Client: A histidine sits in a loop at the binding site on our target, L-threonylcarbamoyladenylate synthase from Flavobacteriales. We are starting from a nanobody.

Target sequence: MENILKILESGKLLLSPTDTIWGILCDATNKYAVDKVYKLKKRSESKAMVCMVSNLDMLKEYIPELPKNIMKYVFSDRPTSVIYSNPIGIAHNALGDEKTVAIRIVNHDFCTPLISAFGKPLISTSANLSGQKQPTSYTDISDEIITGVDHIIKREINKVNNRSSRIIKLEKTGKIIIIRA

Starting nanobody: QVQLVESGGGLVQAGDSLRLSCAASGRIDDNYAMAWFRQAPGKEREFVAAIILVGGRTYYADSVRGRFTISKDNAKNTVNLRMNSLKSEDTAIYYCAAIPVGYNRRLREPEKYAYWGQGTQVTVSS

Co-folded model of the target and the binder:
Amino acid sequence: MENILKILESGKLLLSPTDTIWGILCDATNKYAVDKVYKLKKRSESKAMVCMVSNLDMLKEYIPELPKNIMKYVFSDRPTSVIYSNPIGIAHNALGDEKTVAIRIVNHDFCTPLISAFGKPLISTSANLSGQKQPTSYTDISDEIITGVDHIIKREINKVNNRSSRIIKLEKTGKIIIIRA
Amino acid sequence: QVQLVESGGGLVQAGDSLRLSCAASGRIDDNYAMAWFRQAPGKEREFVAAIILVGGRTYYADSVRGRFTISKDNAKNTVNLRMNSLKSEDTAIYYCAAIPVGYNRRLREPEKYAYWGQGTQVTVSS
């Protein structure tokens, strides 16, 4: 655990299982780490990144005015990412058009305690090159991703998981739109 | 202190099989790649195969793909190279090497490897 925290603090990239598919993780507040993720994935900066937080208190640190009507989605047993506007403290290059970011409270035996100990949100993006198929397991991850990360978490190597998170958006009116069911 | 010790080299005939082993001790953990390089007389050290210890992902030089198999023995912290259909061109000193994961984009470059064994001779007679 402590070695992994130092890797994150150094702006380095982790390859890790999550509560959804395998992801590339880094410090979401470190613009240099986020830039390395974009370069590794060959991904455009035009769309909001997904971040993981460990609990509601951490979410509130980055989204100061959190409406009550999203609470059933935030605490859903199904992994759910909510697109928020104008977060504070998130790296600018992790934000999509209109300064948005997708955030999920993660429930995962490894990720949750890691993020709690790190004390800051982690980027969590699918472990594939942009435009390629998302991995269902460690063995599906391309060589470019495997060789491009700084550390690989030795957990769930043989596990198959094809589940993506649900994505919802909170509009300025307070209306909730389901982007991906 | 990290040590890599190769074994299994020898003299064989073309078409034979041979198995090399590399035992690792010390600070090498699962976030390393281990590799085999070889050097024939008068030639530069060339990449043969590599394995990333976490998850066992393997990489091969084109000249050995389909004939050689690199694998990890989890119980003994060793990496093996099974060499089938050996050719006289495979004659070389085979070296085991190790590199941390964060440097994996350079798996084929011998100058990037942090740790090396002493080498084991493989001679393939025609």

Consultant: That is the target's His151, close in sequence to Asp143, Thr147, Ile152 and Lys154. Numbering is sequential along each chain, with no antibody scheme. Every structure, and every verdict on whether binding rises, falls or holds, comes from computation rather than measurement. Each mutant is built on the running best and compared with it.

Client: Good or bad for binding: N31S, in CDR1?

Consultant: Very bad, by prediction. The binder's Asn31 rests against the target's His151 and hydrogen-bonds to both it and the Ile152 backbone. With serine, no reliable binding pose emerges. Its short side chain probably cannot bridge both partners.

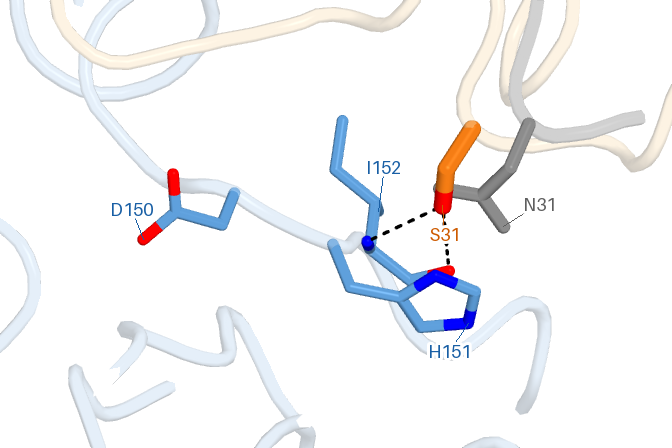
N31S near the target's Asp150, His151 and Ile152, with the old side chain gray, the new one orange and target residues blue. The close-ups each come from a single predicted structure, whose polar contacts are dashed; the description keeps to bonds found in a majority of the models.

Client: Does Y59T, in CDR2, leave binding unchanged?

Consultant: No, predicted binding goes down. The binder's Tyr59 lies against the target's Asp143, whereas threonine makes no lasting contact, presumably lacking the ring's reach. Elsewhere, the binder's Ile52 settles against Ile146 and its Gly102 gains a backbone hydrogen bond with Val149, but Asn31 loses its bond to His151.

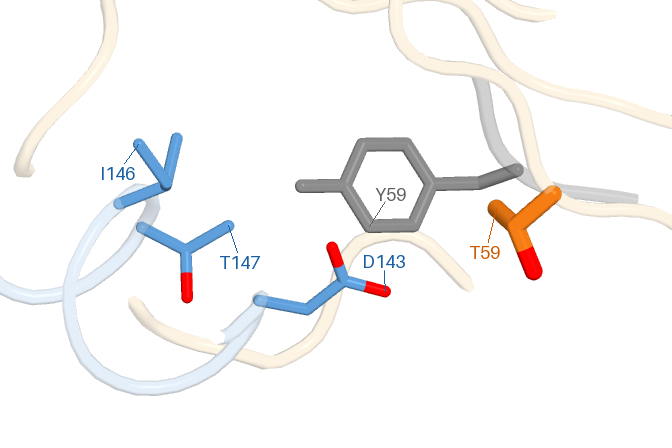
Y59T with the target's Asp143, Ile146 and Thr147.

Client: How does N31L alter the way the binder recognises the target?

Consultant: Predicted recognition worsens sharply, and the binder's placement becomes uncertain. Leucine is about asparagine's size, but its side chain cannot hydrogen-bond to the target's His151 or Ile152, which suggests that filling the space is not enough.

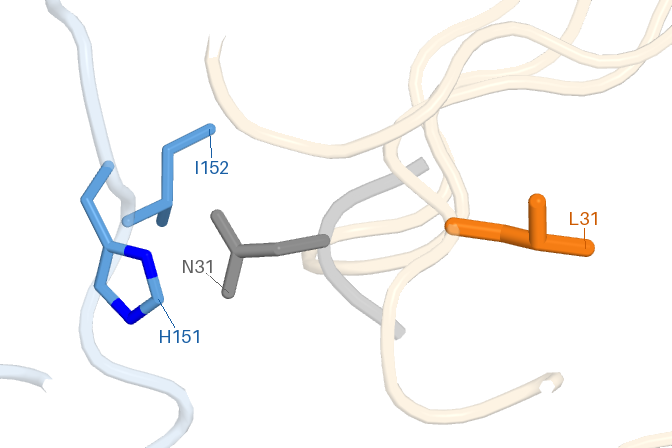
N31L laid onto the earlier design's pose, beside the target's His151 and Ile152.

Client: Is I52V, in CDR2, good or bad for binding?

Consultant: Bad, as modelled. The binder's Ile52 only grazes the target's Ile146 and Ile152. The smaller valine actually sits more snugly against Ile146, so the contacts do not explain the decline.

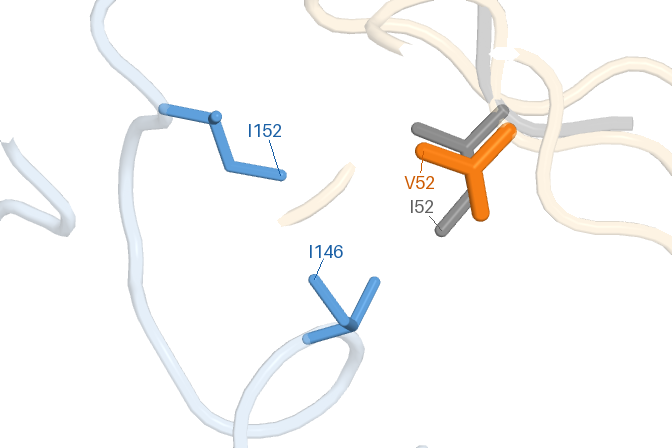
I52V with the target's Ile146 and Ile152.

Client: Is binding unchanged with N31Y?

Consultant: No, it is predicted to fall steeply, with no dependable pose. Tyrosine can hydrogen-bond, but its hydroxyl sits beyond a large ring, probably too far out to replace asparagine's bonds to the target's His151 and Ile152.

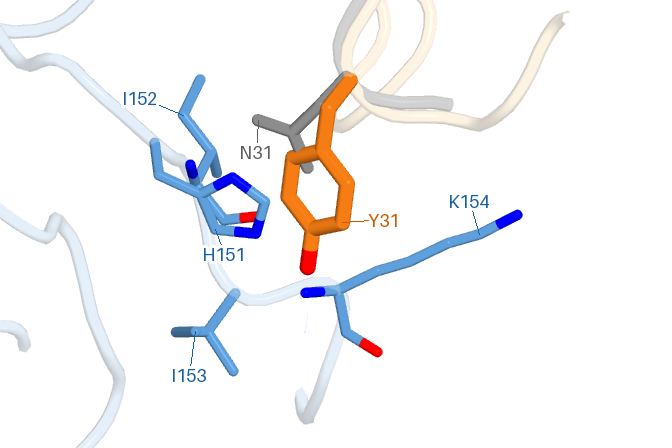
N31Y laid onto the earlier design's pose, beside the target's His151, Ile152, Ile153 and Lys154.

Client: What does R57N, in CDR2, do to recognition?

Consultant: Computed recognition is far worse. The binder's Arg57 forms a salt bridge with the target's Asp143, hydrogen-bonds to the backbones of Tyr138 and Ile141, and leans on Ile146. Asparagine yields no convincing complex, likely because it has neither the length nor the charge.

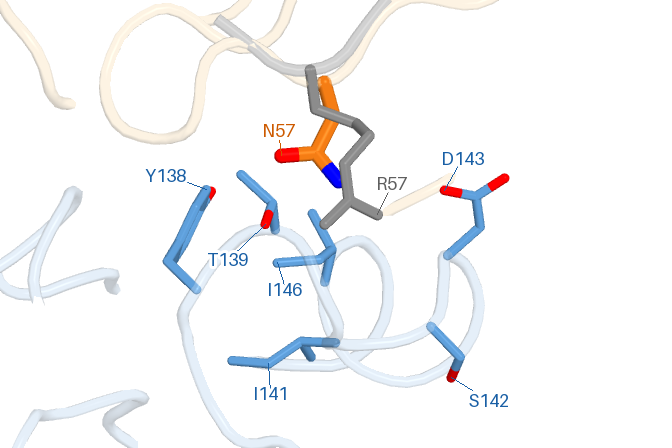
R57N laid onto the earlier design's pose, near the target's Tyr138, Ile141, Asp143 and Ile146.

Client: Good or bad: V101Y, in CDR3?

Consultant: The prediction is very bad. The binder's Val101 makes a hydrophobic contact with the target's Ile152. With tyrosine, the binder finds no clear position, perhaps because the ring is too bulky for the space.

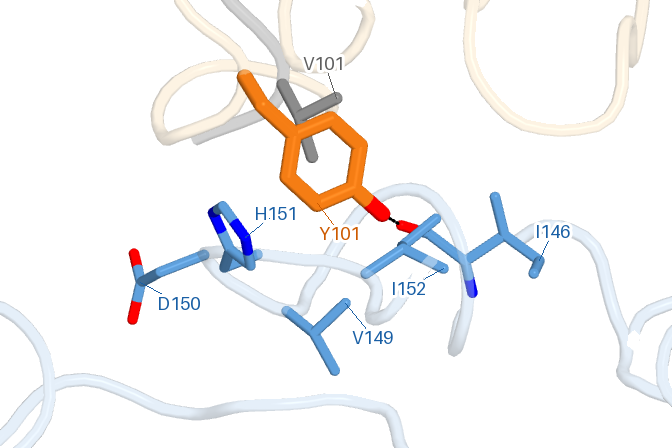
V101Y near the target's Val149, Asp150, His151 and Ile152.

Client: Does G102L, next along CDR3, leave binding as it is?

Consultant: No, expected binding drops a long way and the pose is unresolved. The binder's Gly102 just brushes the target's Val149 and Asp150. Leucine may crowd them, or the binder's loop may need glycine's flexibility.

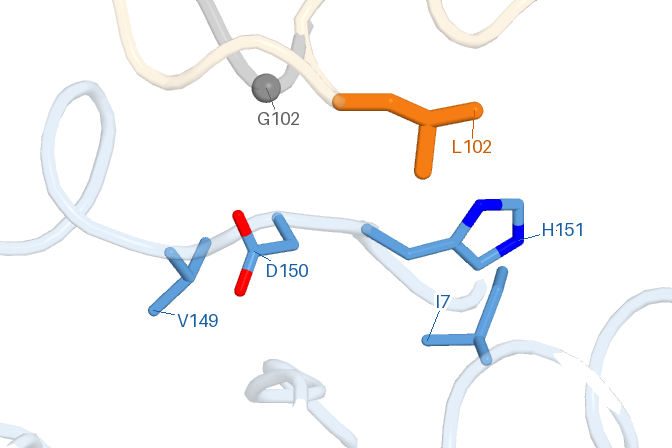
G102L with the target's Ile7, Val149, Asp150 and His151.

Client: How does I52A alter recognition?

Consultant: It worsens greatly in the prediction, leaving no trustworthy pose. Isoleucine's contacts with the target's Ile146 and Ile152 are light, yet trimming it to valine hurts and alanine hurts more. Its bulk may support the binder's own loops.

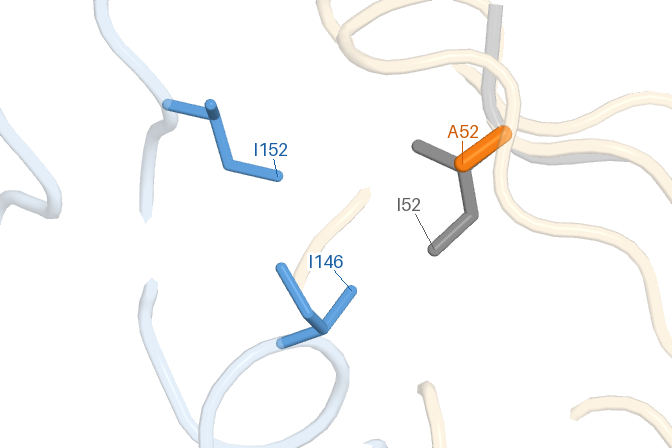
I52A laid onto the earlier design's pose, beside the target's Ile146 and Ile152.

Client: Is N31I good or bad for binding?

Consultant: Very bad, with no settled pose predicted. Isoleucine's branched hydrocarbon offers no hydrogen bonds to the target's His151 or Ile152. Together with serine, leucine and tyrosine, it suggests that this position needs a polar group at just asparagine's reach.

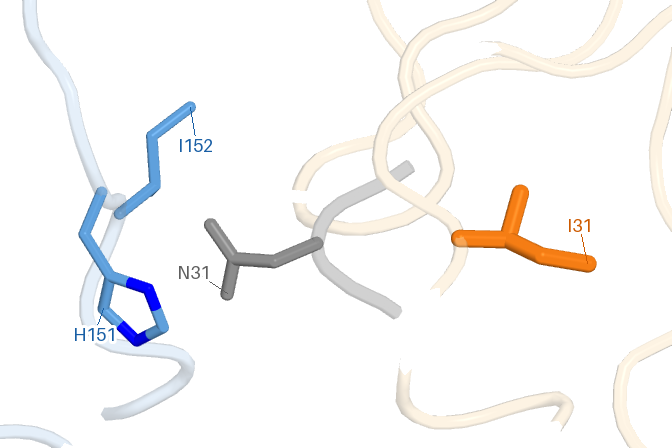
N31I laid onto the earlier design's pose, beside the target's His151 and Ile152.

Client: Does L107M, in CDR3, leave binding unchanged?

Consultant: No, predicted binding goes up, and this mutant becomes the running best. The binder's Leu107 presses on the target's Thr147, while the more flexible methionine only skims it. That lighter contact does not account for the gain.

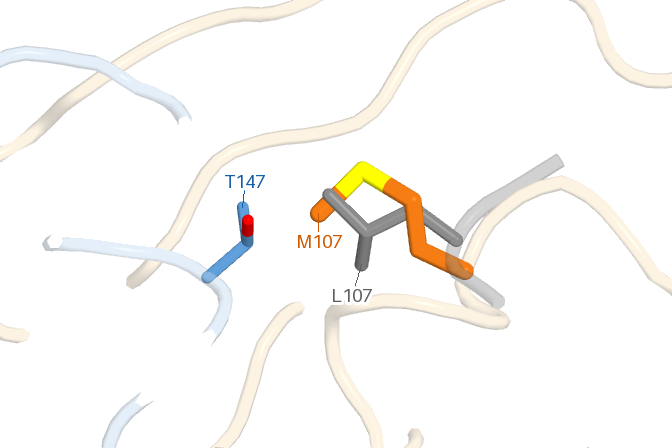
L107M with the target's Thr147.

Client: How does N104H, also in CDR3, affect recognition?

Consultant: Modelled recognition worsens considerably. The binder's Asn104 rests on the target's Thr147. Histidine keeps that contact and adds a hydrogen bond to the Ile146 backbone, while the binder's Val101 now meets His151. These added contacts leave the loss unexplained.

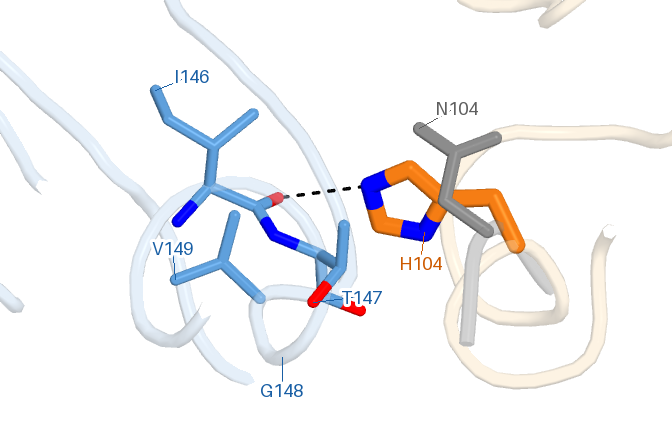
N104H with the target's Ile146, Thr147, Gly148 and Val149.

Client: Good or bad for binding: Y59F?

Consultant: Good, by prediction, so it joins L107M in the running best. Before this mutation, the binder's Tyr59 hydrogen-bonds to the target's Asp143 and lies against both Asp143 and Thr147. Phenylalanine gives up the bond but stays against both residues. Given threonine's result, the ring seems to be what matters, though why losing the hydroxyl helps is unclear.

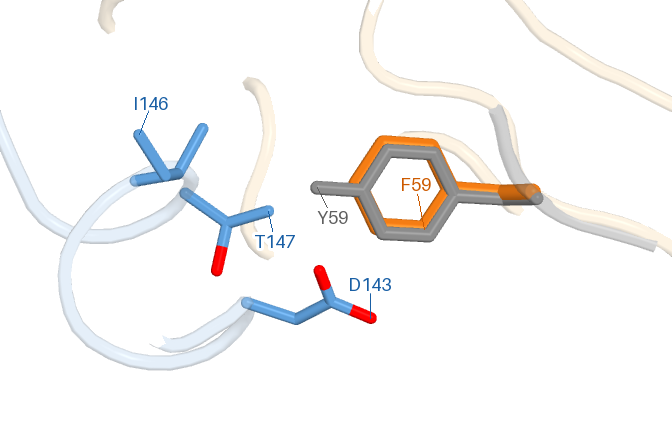
Y59F with the target's Asp143, Ile146 and Thr147.

Client: Is binding unchanged by R105K, in CDR3?

Consultant: Yes, predicted binding is about the same, and arginine stays. The binder's Arg105 touches the target's Gly148. Lysine, also long and positive, keeps that contact and adds both packing and a backbone-to-backbone hydrogen bond with Thr147. The binder's framework Lys72 also ceases to sit near the like-charged Lys154 of the target, without evident benefit.

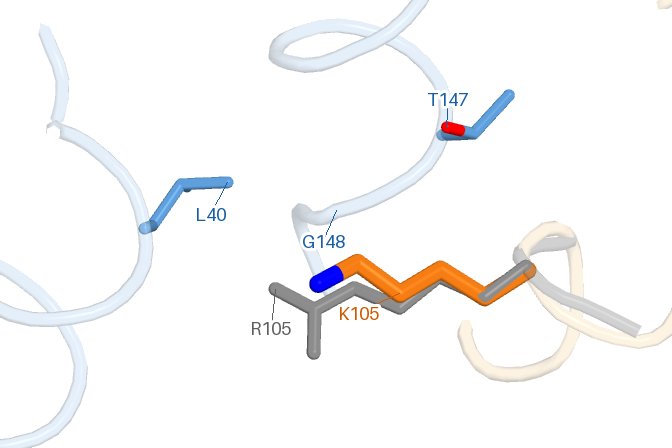
R105K with the target's Leu40, Thr147 and Gly148.

Client: How do V101I, N104H and R105V together alter recognition?

Consultant: Predicted recognition improves, and all three carry into the running best. Position 101 trades its contact with the target's Ile152 for a light touch on Val149 and Asp150. Position 104 shifts its packing from Thr147 to Gly148 and bonds backbone to backbone with both. Position 105 moves from Gly148 to Thr147, also with a backbone hydrogen bond. The binder's Tyr103 newly rests against the target's Leu13 and Lys36, and its backbone bonds to Asp150.

CDR3 appears to reseat along the target's backbone. No single mutation can take the credit, and since N104H alone fares badly, its effect probably depends on its neighbours.

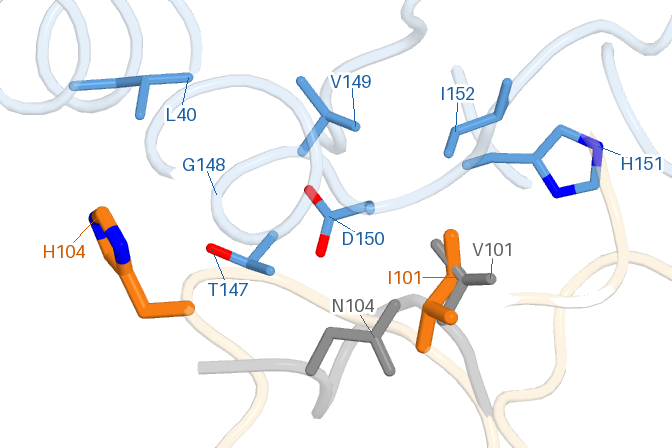
V101I and N104H near the target's Thr147, Gly148, Val149, Asp150 and Ile152.

Client: Good or bad: I101F, G102Y and Y103S together, all in CDR3?

Consultant: Very bad, with no credible complex predicted. Rings replace the binder's Ile101 and Gly102, which both skim the target's Val149 and Asp150, while serine removes the ring lying against Leu13 and Lys36. Crowding would fit the earlier V101Y and G102L results, but the blame cannot be apportioned.

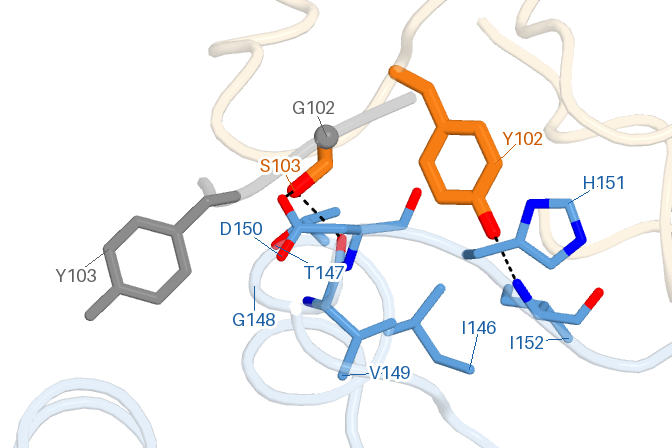
Y103S and G102Y along the target's stretch from Ile146 to Ile152.

Client: Does R57S leave binding unchanged?

Consultant: No, computed binding falls sharply, and no firm pose remains. The binder's Arg57 here bonds to the target's backbone at Tyr138, Thr139 and Ile141, besides pairing with Asp143 and touching Ile146. Serine, like asparagine, is presumably too short, and lacks the charge to pair with Asp143.

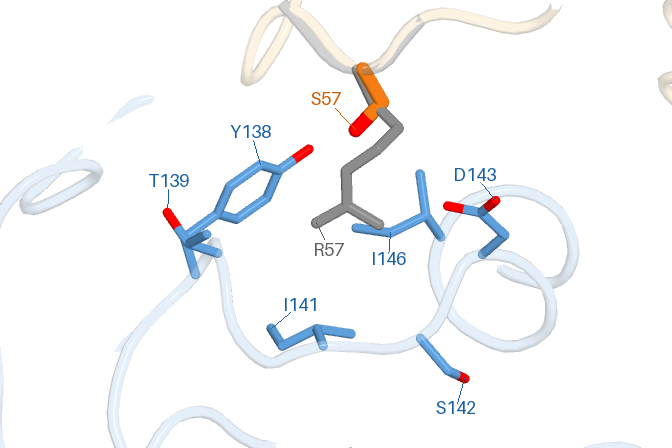
R57S laid onto the earlier design's pose, near the target's Tyr138, Thr139, Ile141, Asp143 and Ile146.

Client: Which design is best overall?

Consultant: The one carrying Y59F, V101I, N104H, R105V and L107M. It is predicted to bind far better than the start, with a confidently modelled interface.

Final nanobody: QVQLVESGGGLVQAGDSLRLSCAASGRIDDNYAMAWFRQAPGKEREFVAAIILVGGRTFYADSVRGRFTISKDNAKNTVNLRMNSLKSEDTAIYYCAAIPIGYHVRMREPEKYAYWGQGTQVTVSS

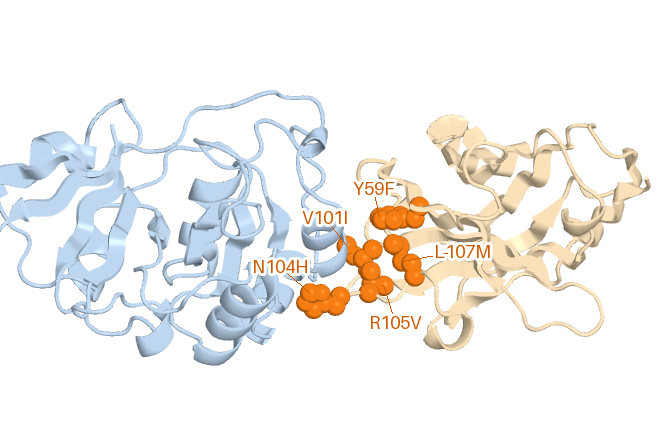
The final complex, with the target pale blue, the binder pale orange and the side chains that differ from the start as orange spheres.

Client: So what does this target want from a binder?

Consultant: The predictions favor two polar anchors: asparagine at 31, bridging the target's His151 and Ile152 backbone, and arginine at 57, reaching Asp143 and the nearby backbone. The binder's Asp30 also pairs with the target's Lys154, and its Val54 meets Tyr138, Ile152 and Lys154, though neither is varied here.

They also favor isoleucine at 52, a phenylalanine ring at 59 against the target's Asp143 and Thr147, and methionine at 107. In CDR3, they prefer Ile101, His104 and Val105 as a set, with Tyr103 against the target's Leu13 and Lys36, and backbone hydrogen bonds to Thr147, Gly148 and Asp150.

They argue against replacing either anchor, shrinking 52, removing the ring at 59, placing rings at 101, adding bulk at Gly102, or introducing His104 on its own.